An exposed β-sheet poses an awkward chemical problem: a binder must cover a fairly flat surface on which hydrophobic side chains alternate with hydroxyls and carboxylates that are costly to strip of water. The site on the copper chaperone PCu(A)C from Shimia was such a surface.

Target sequence: MITRRAFILAGLATPLAAAAHDGHSHLPVTVAAEGRIVRGGGVVVTLTTFNSTHAPVTLSGVAVQGAEVTAFAPVLVAPGSVNEAEIHLGFQGDVPKSFFITLDFGDQGNGPVAVVM

Starting minibinder, 89 residues: SLVGKRAEFSFTNDGKDYKLVAKILFADGDHIIARVDPDDQKDEDSLKLLAFAYDRKEKAQRLATYIEKGKKKSKPAKKGDPLRFEVLQ

Modelled complex:
């Protein structure tokens, strides 16, 4: 049997949910990160970015503890856009079950995002 | 947590009504990002990504889409109707 729960986005902003959002964002855009192991043992991270603001943001760098970034190009995230970009990693040891990717938006902010494998 | 769950999204974009299934990649009180399931659409303007934001300052919903029309494309966020979605099990 399929269980269905209906939502309205504005309905997710309950008093408890609103309190959970206070003071926790260090990134200028909304980000989700997904990782996959590819042929040869490397990892590809797909970043999905949503810039809900009115100003452009540039992703200028990325870093992962214990891994080399083998392919990355800076990404301009236009105002009001949703986009994806791929980042290639080579881990020095075994690929962790979970890890963080640190995103550098220059003076607009930086911080870690959990990568979902 | 809604992340990883699939949901049916109902919305209007550029005068067209959509009802489509997507995997939730990010959700908080004000923002959702979702990836549209492949093969849910047969139109030339197939959507790949959805993003919704509630702008507390303007008190308005905003929708951004990424269109896959034989080539990758992003459309800027536009003010729109409230996002309605139903999580599937």
């Amino acid at each position: 049997m399929i269980t269905r729960r209906a939502f309205i986005l504005a309905g997710l902003a309950t008093p408890l949910a609103a309190a959970a959002h206070d003071g926790h964002s260090h990134l200028p855009v909304t980000v989700a990160a997904e990782g996959r192991i590819v042929r040869g043992g490397g990892v590809v991270v797909t970043l999905t970015t949503f810039n809900s603001t009115h100003a452009p943001v540039t992703l200028s760098g990325v870093a992962v503890q214990g891994a080399e970034v083998t392919a990355f190009a800076p990404v301009l995230v236009a105002p009001g856009s949703v986009n994806e970009a791929e980042i290639h990693l080579g881990f020095q040891g075994d690929v962790p079950k979970s890890f963080f990717i640190t995103l550098d938006f220059g003076d607009q902010g930086n911080g870690p995002v959990a990568v979902v494998m | 947590s809604l992340v990883g769950k699939r949901a049916e999204f109902s919305f209007t974009n550029d005068g067209k009504d959509y009802k489509l299934v997507a995997k939730i990649l990010f959700a908080d009180g004000d923002h959702i990002i979702a990836r549209v399931d492949p093969d849910d659409q047969k139109d030339e303007d197939s959507l790949k990504l959805l993003a919704f934001a509630y702008d507390r300052k303007e008190k308005a919903q905003r929708l951004a889409t990424y269109i896959e029309k034989g080539k990758k494309k992003s459309k800027p966020a536009k003010k729109g109707d409230p996002l309605r979605f139903e999580v599937l099990q």

All structures and binding effects here were computed, not measured. Each step made a substitution in the current lead, and it was carried forward only if predicted binding improved.

## Step 1: Gln89Thr

The binder's C-terminal Gln89 grazed target Ile2 and Thr3. With Gln89Thr adopted, the target was predicted to be held more weakly. Threonine found no lasting partner, and the binder shifted, breaking the backbone hydrogen bond from its Leu83 to target Leu9. The faint local contacts offered little explanation.

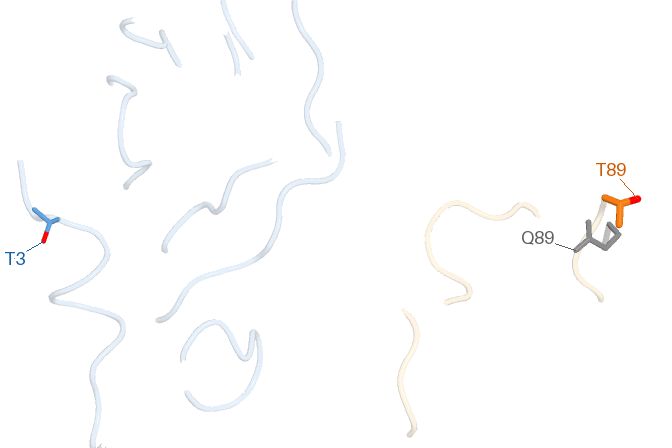
Gln89Thr beside target Thr3, with the old side chain gray, the new one orange and the target blue. Dashes in these pictures mark polar contacts in a single prediction; the text goes by what most predictions agree on, which may be fewer bonds.

## Step 2: Glu86Ala

Glu86, in binder strand 6, lay against target Arg4 and Ala6 and formed a salt bridge with the arginine. Carrying Glu86Ala, the binder was expected to attach less firmly. Alanine kept neither contact, and the shifted binder lost contacts with target Ile8 and Leu9. Shortening the side chain may have loosened this edge.

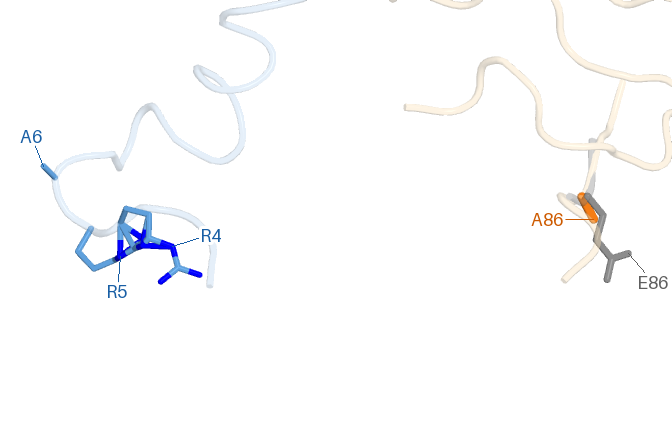
Glu86Ala with target Arg4, Arg5 and Ala6.

## Step 3: Phe52Trp

Phe52, in binder strand 4, brushed target Leu9 and Phe50. Swapped into the current lead, Phe52Trp severely impaired predicted binding. The complex could not be modelled reliably, so the new contacts were unknown; the larger indole may have disturbed the binder's own packing.

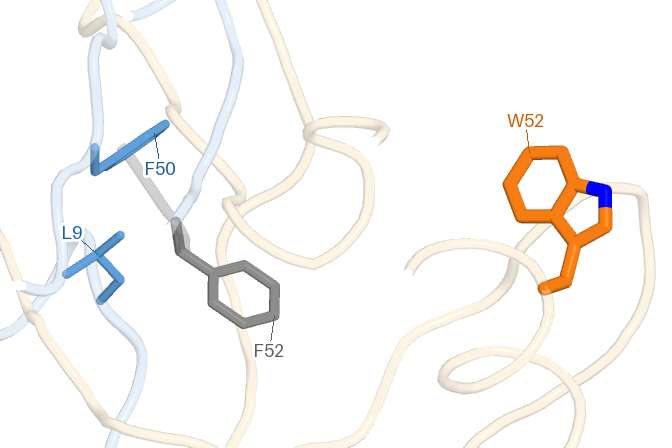
Phe52Trp laid onto the earlier pose, with target Leu9 and Phe50.

## Step 4: Leu25Phe

Leu25, in binder strand 2, rested on target Glu34 and Thr48. With Leu25Phe in place, the computed hold on the target was far weaker. The ring retained only Glu34, and the binder moved, losing the hydrogen bond from its His31 to target Ser52 and the contact of its Ala53 with target Phe50. Aromatic bulk probably displaced the sheet.

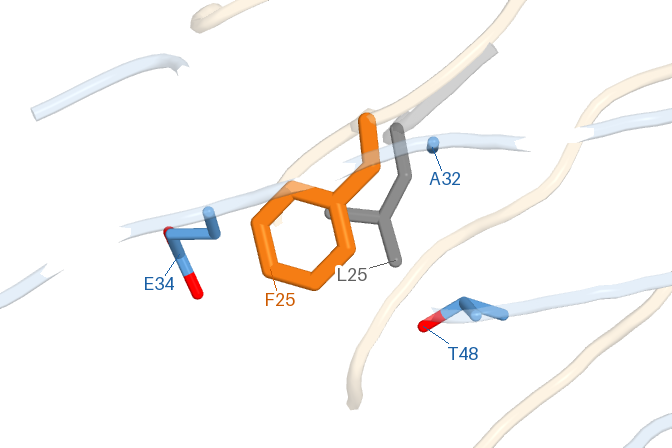
Leu25Phe with target Ala32, Glu34 and Thr48.

## Step 5: Ala51Leu

Ala51, in binder strand 4, tucked its methyl against target Phe50 and Val82. Bearing Ala51Leu, the binder was predicted to attach far less firmly. In a shifted pose, leucine met target Thr48, Val82 and Glu84 but left Phe50, suggesting that it was too long for the original space.

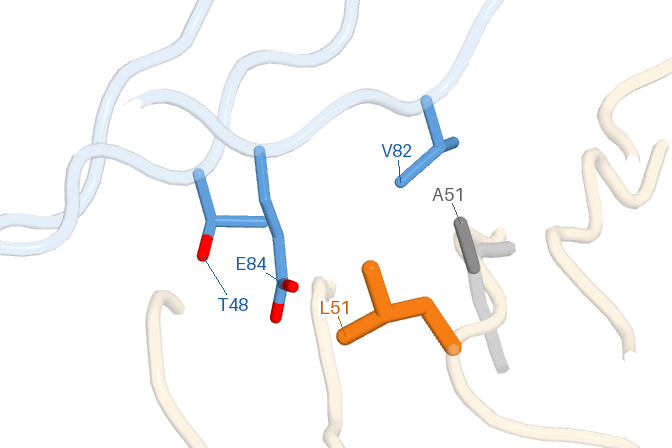
Ala51Leu with target Thr48, Val82 and Glu84, the old binder laid onto the new pose.

## Step 6: Glu86Met

Binder Glu86 paired with target Arg4 and touched Ala6. Introducing Glu86Met left predicted binding essentially unaltered. Methionine made no stable target contact, and the binder lost the same contacts as with alanine. The salt bridge therefore seemed dispensable; a new contact between binder Ser74 and target Ser81 may have compensated.

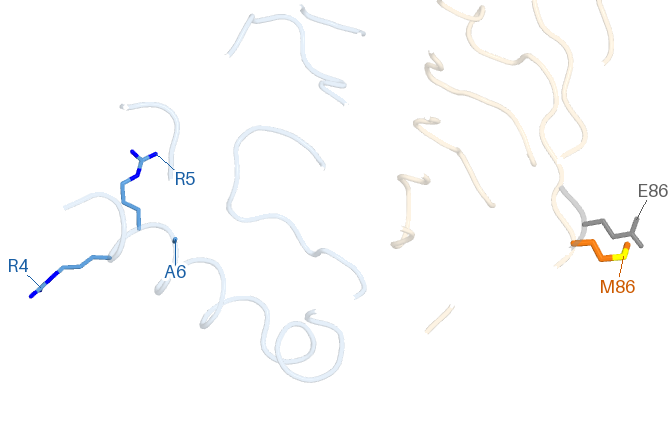
Glu86Met with target Arg4, Arg5 and Ala6.

## Step 7: Leu49Val

Leu49, in binder strand 4, spanned target Thr48, Val82, Asn83 and Glu84. With Leu49Val, the target was predicted to be held more tightly, and this became the current lead. Valine only skimmed the surface, but binder Ile67 now reached target Asn83 and Glu84, and binder Lys72 formed a backbone hydrogen bond with Glu84. The shorter side chain probably let these neighbors settle closer, although contacts with target Ile8 and Leu9 were lost.

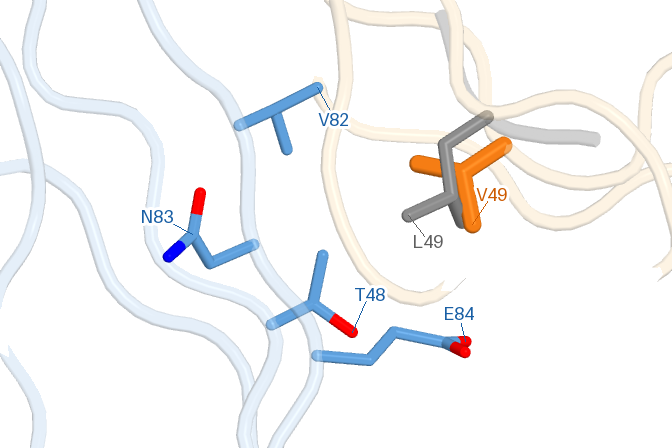
Leu49Val with target Thr48, Val82, Asn83 and Glu84.

## Step 8: Leu25Tyr

Binder Leu25 now sat against target Ala32 and Glu34. Carrying Leu25Tyr, the binder was expected to attach less firmly. Tyrosine hydrogen-bonded to Glu34, but the pose changed and contacts with target Leu9 and Leu12 disappeared. As with phenylalanine, the ring appeared too bulky.

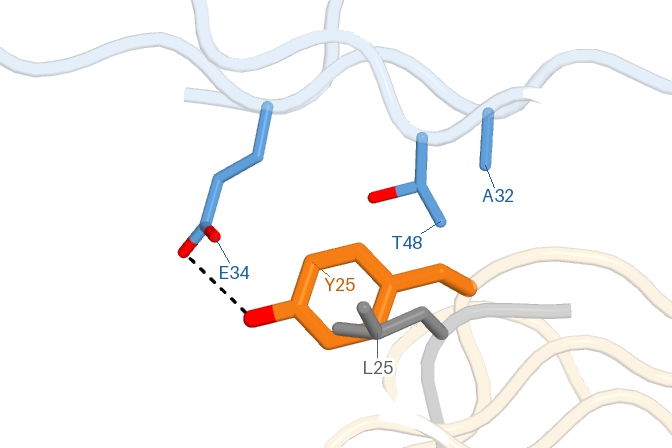
Leu25Tyr with target Ala32, Glu34 and Thr48.

## Step 9: Leu25Glu

The same binder leucine, beside target Ala32 and Glu34, was next made acidic. Leu25Glu did not appreciably alter computed binding. It brought like charges together, and target Glu34 lost its salt bridge to binder Arg35. New packing, including binder Leu63 against target Phe50 and Gly80, may have offset the repulsion.

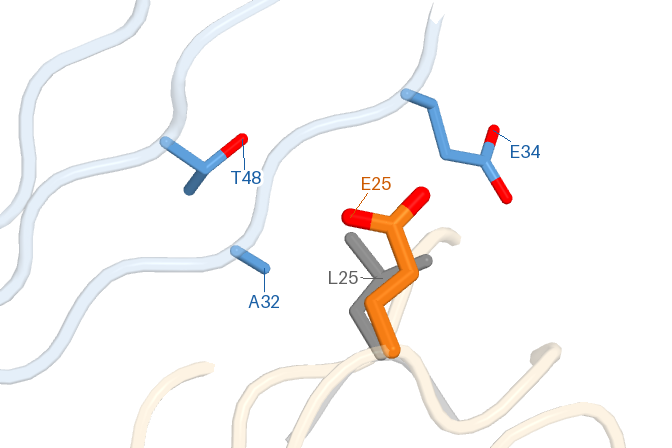
Leu25Glu with target Ala32, Glu34 and Thr48.

## Step 10: Arg35Val

Arg35, in binder strand 3, formed salt bridges with target Glu34 and Glu84 and a hydrogen bond with Thr48. With Arg35Val, the modelled hold was about equally tight. Valine kept none of these interactions, while binder Lys48 gained packing against target Glu84. Exposed ion pairs often barely repay the cost of shedding water, which might explain the tolerance.

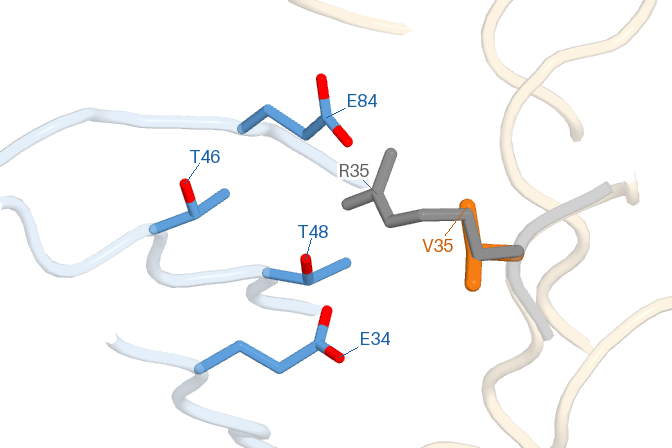
Arg35Val with target Glu34, Thr46, Thr48 and Glu84.

## Step 11: Gly29Asp

Gly29, in a binder loop, made glancing contact with target Leu12. Bearing Gly29Asp, the binder was predicted to attach with similar firmness. Aspartate engaged nothing consistently, and binder Ile32 let go of Leu12. The added charge presumably stayed in water.

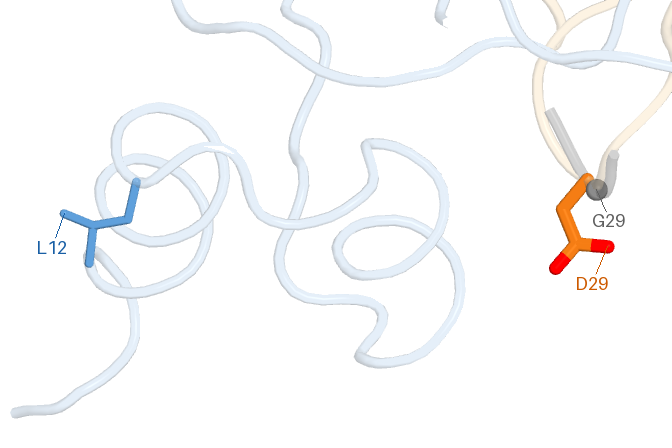
Gly29Asp with target Leu12.

## Step 12: Ala51Val

Binder Ala51 still nestled against target Phe50 and Val82. Swapped into the current lead, Ala51Val left predicted binding about unchanged. Valine kept both partners, though the binder shifted and lost its hydrogen bond to target Ser52. This compact side chain apparently fitted where leucine had not.

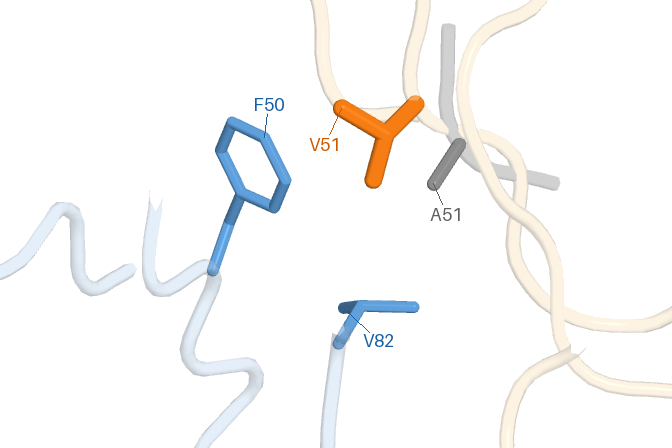
Ala51Val with target Phe50 and Val82.

## Step 13: Leu25Val

Leu25Val shortened the binder side chain lying on target Ala32 and Glu34. The target was expected to be held about as tightly as before. Valine preserved both contacts, suggesting that leucine's extra length contributed little.

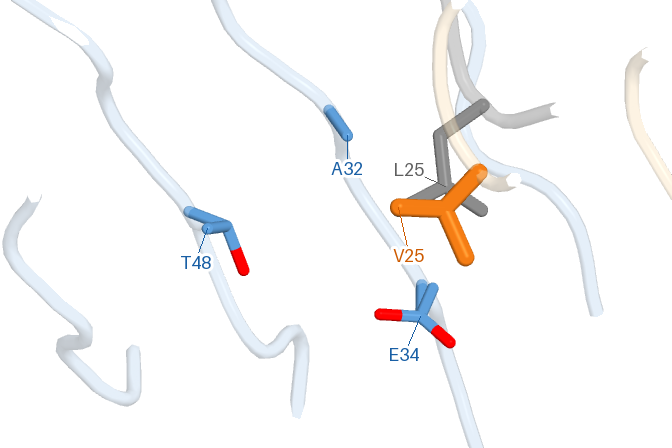
Leu25Val with target Ala32, Glu34 and Thr48.

## Step 14: Ala53Ile

Ala53, in binder strand 4, lay against target Phe50. Carrying Ala53Ile, the binder attached far less firmly in the prediction. Isoleucine touched target Phe50 and Val82, but the pose moved and binder His31 lost its hydrogen bond to target Ser52. The added bulk probably crowded the space that the target's ring needed.

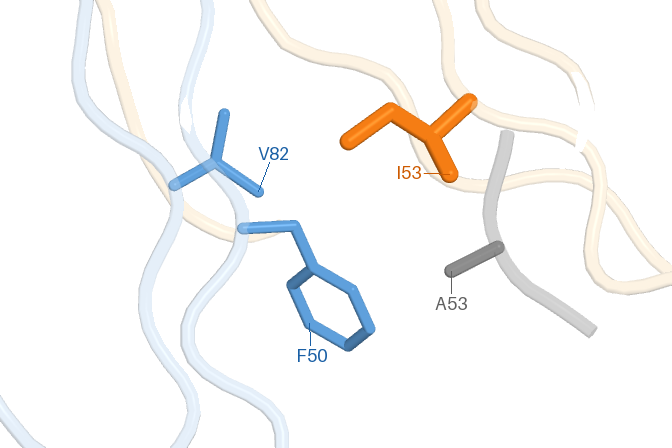
Ala53Ile with target Phe50 and Val82, the old binder laid onto the new pose.

## Step 15: Lys72Arg

Lys72, in a binder loop, shared a backbone hydrogen bond with target Glu84. Introducing Lys72Arg made no real difference to computed binding. Arginine kept that bond, which likely depended little on the side chain.

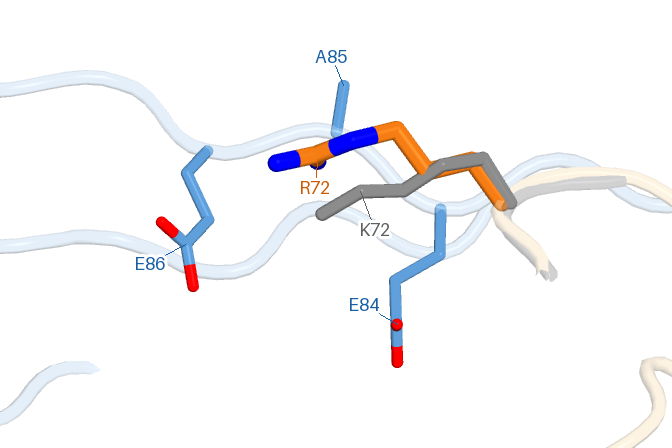
Lys72Arg with target Glu84, Ala85 and Glu86.

## Step 16: Phe26His

Phe26, in binder strand 2, leaned on target Thr30. With Phe26His, the target was predicted to be held more tightly, and the substitution joined Leu49Val in the current lead. Histidine stayed on Thr30, and in the adjusted pose binder His31 hydrogen-bonded to that threonine. Binder Val49 and Ala64 also settled against target Val82 and Phe50, respectively. A smaller, more polar ring may have suited the threonine hydroxyl and allowed closer seating.

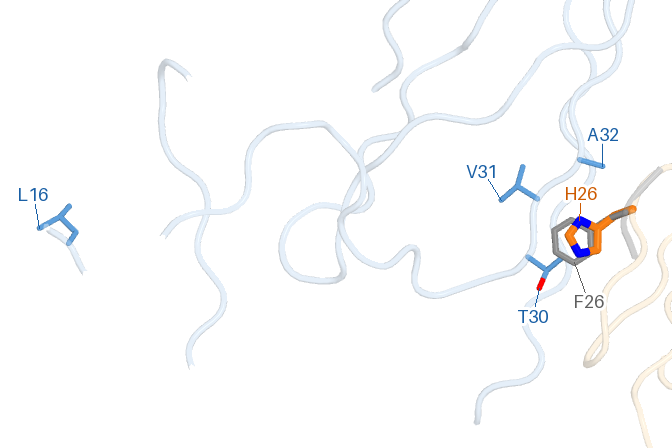
Phe26His with target Leu16, Thr30, Val31 and Ala32.

## Step 17: Ala51Met

Ala51Met lengthened the binder side chain facing target Phe50 and Val82. Carrying it, the binder was expected to attach far less firmly. Methionine touched both residues, but the displaced binder lost hydrogen bonds to target Ser52 and Thr48. Despite its flexibility, methionine seemed, like leucine, too long.

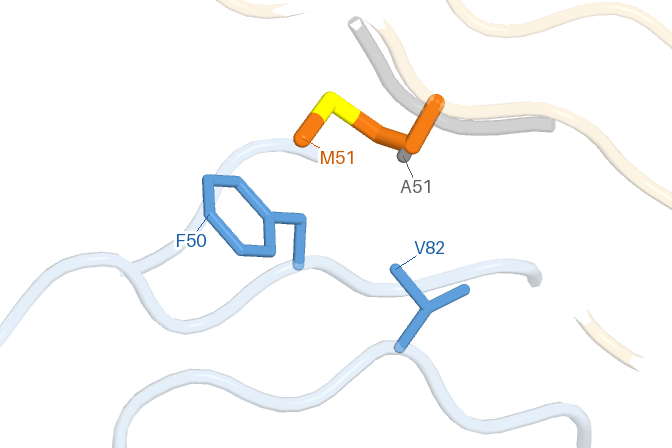
Ala51Met with target Phe50 and Val82, the old binder laid onto the new pose.

## Step 18: Val3Ile

Val3, in the binder's N-terminal loop, just reached target Val116. Swapped into the current lead, Val3Ile left predicted binding much the same. Isoleucine's contact was equally faint, so the position was probably too peripheral for an extra carbon to matter.

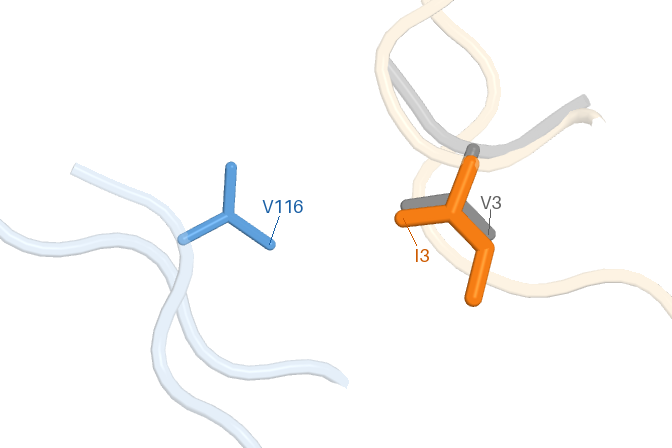
Val3Ile with target Val116.

## What the predictions favored

The best design overall carried Leu49Val/Phe26His. It was predicted to bind far better than the starting design, with a confidently modelled interface.

Final sequence: SLVGKRAEFSFTNDGKDYKLVAKILHADGDHIIARVDPDDQKDEDSLKVLAFAYDRKEKAQRLATYIEKGKKKSKPAKKGDPLRFEVLQ

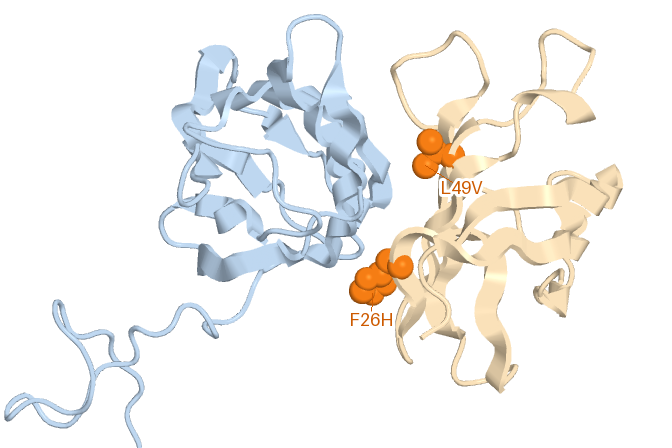
The final complex, with the target pale blue, the binder pale orange and the Leu49Val/Phe26His side chains as orange spheres.

The predictions favored a low hydrophobic surface over target Phe50 and Val82: alanine at binder position 53 and alanine or valine at 51, surrounded by binder Ile33, Ala64, Thr65 and Ile67. On the flanks they preferred compact valine at binder position 49 and histidine at 26, with binder His31 hydrogen-bonding to target Thr30 and Ser52.

Binder Lys23, Arg35 and Lys48 complemented target Glu34 and Glu84, although the arginine was replaceable and binder position 25 accepted leucine, valine or even glutamate. The main thing to avoid was added bulk on the binder's sheet: aromatic rings at 25, long side chains at 51, tryptophan at 52 and isoleucine at 53. Alanine at 86 and threonine at 89 also weakened predicted binding, for less clear reasons.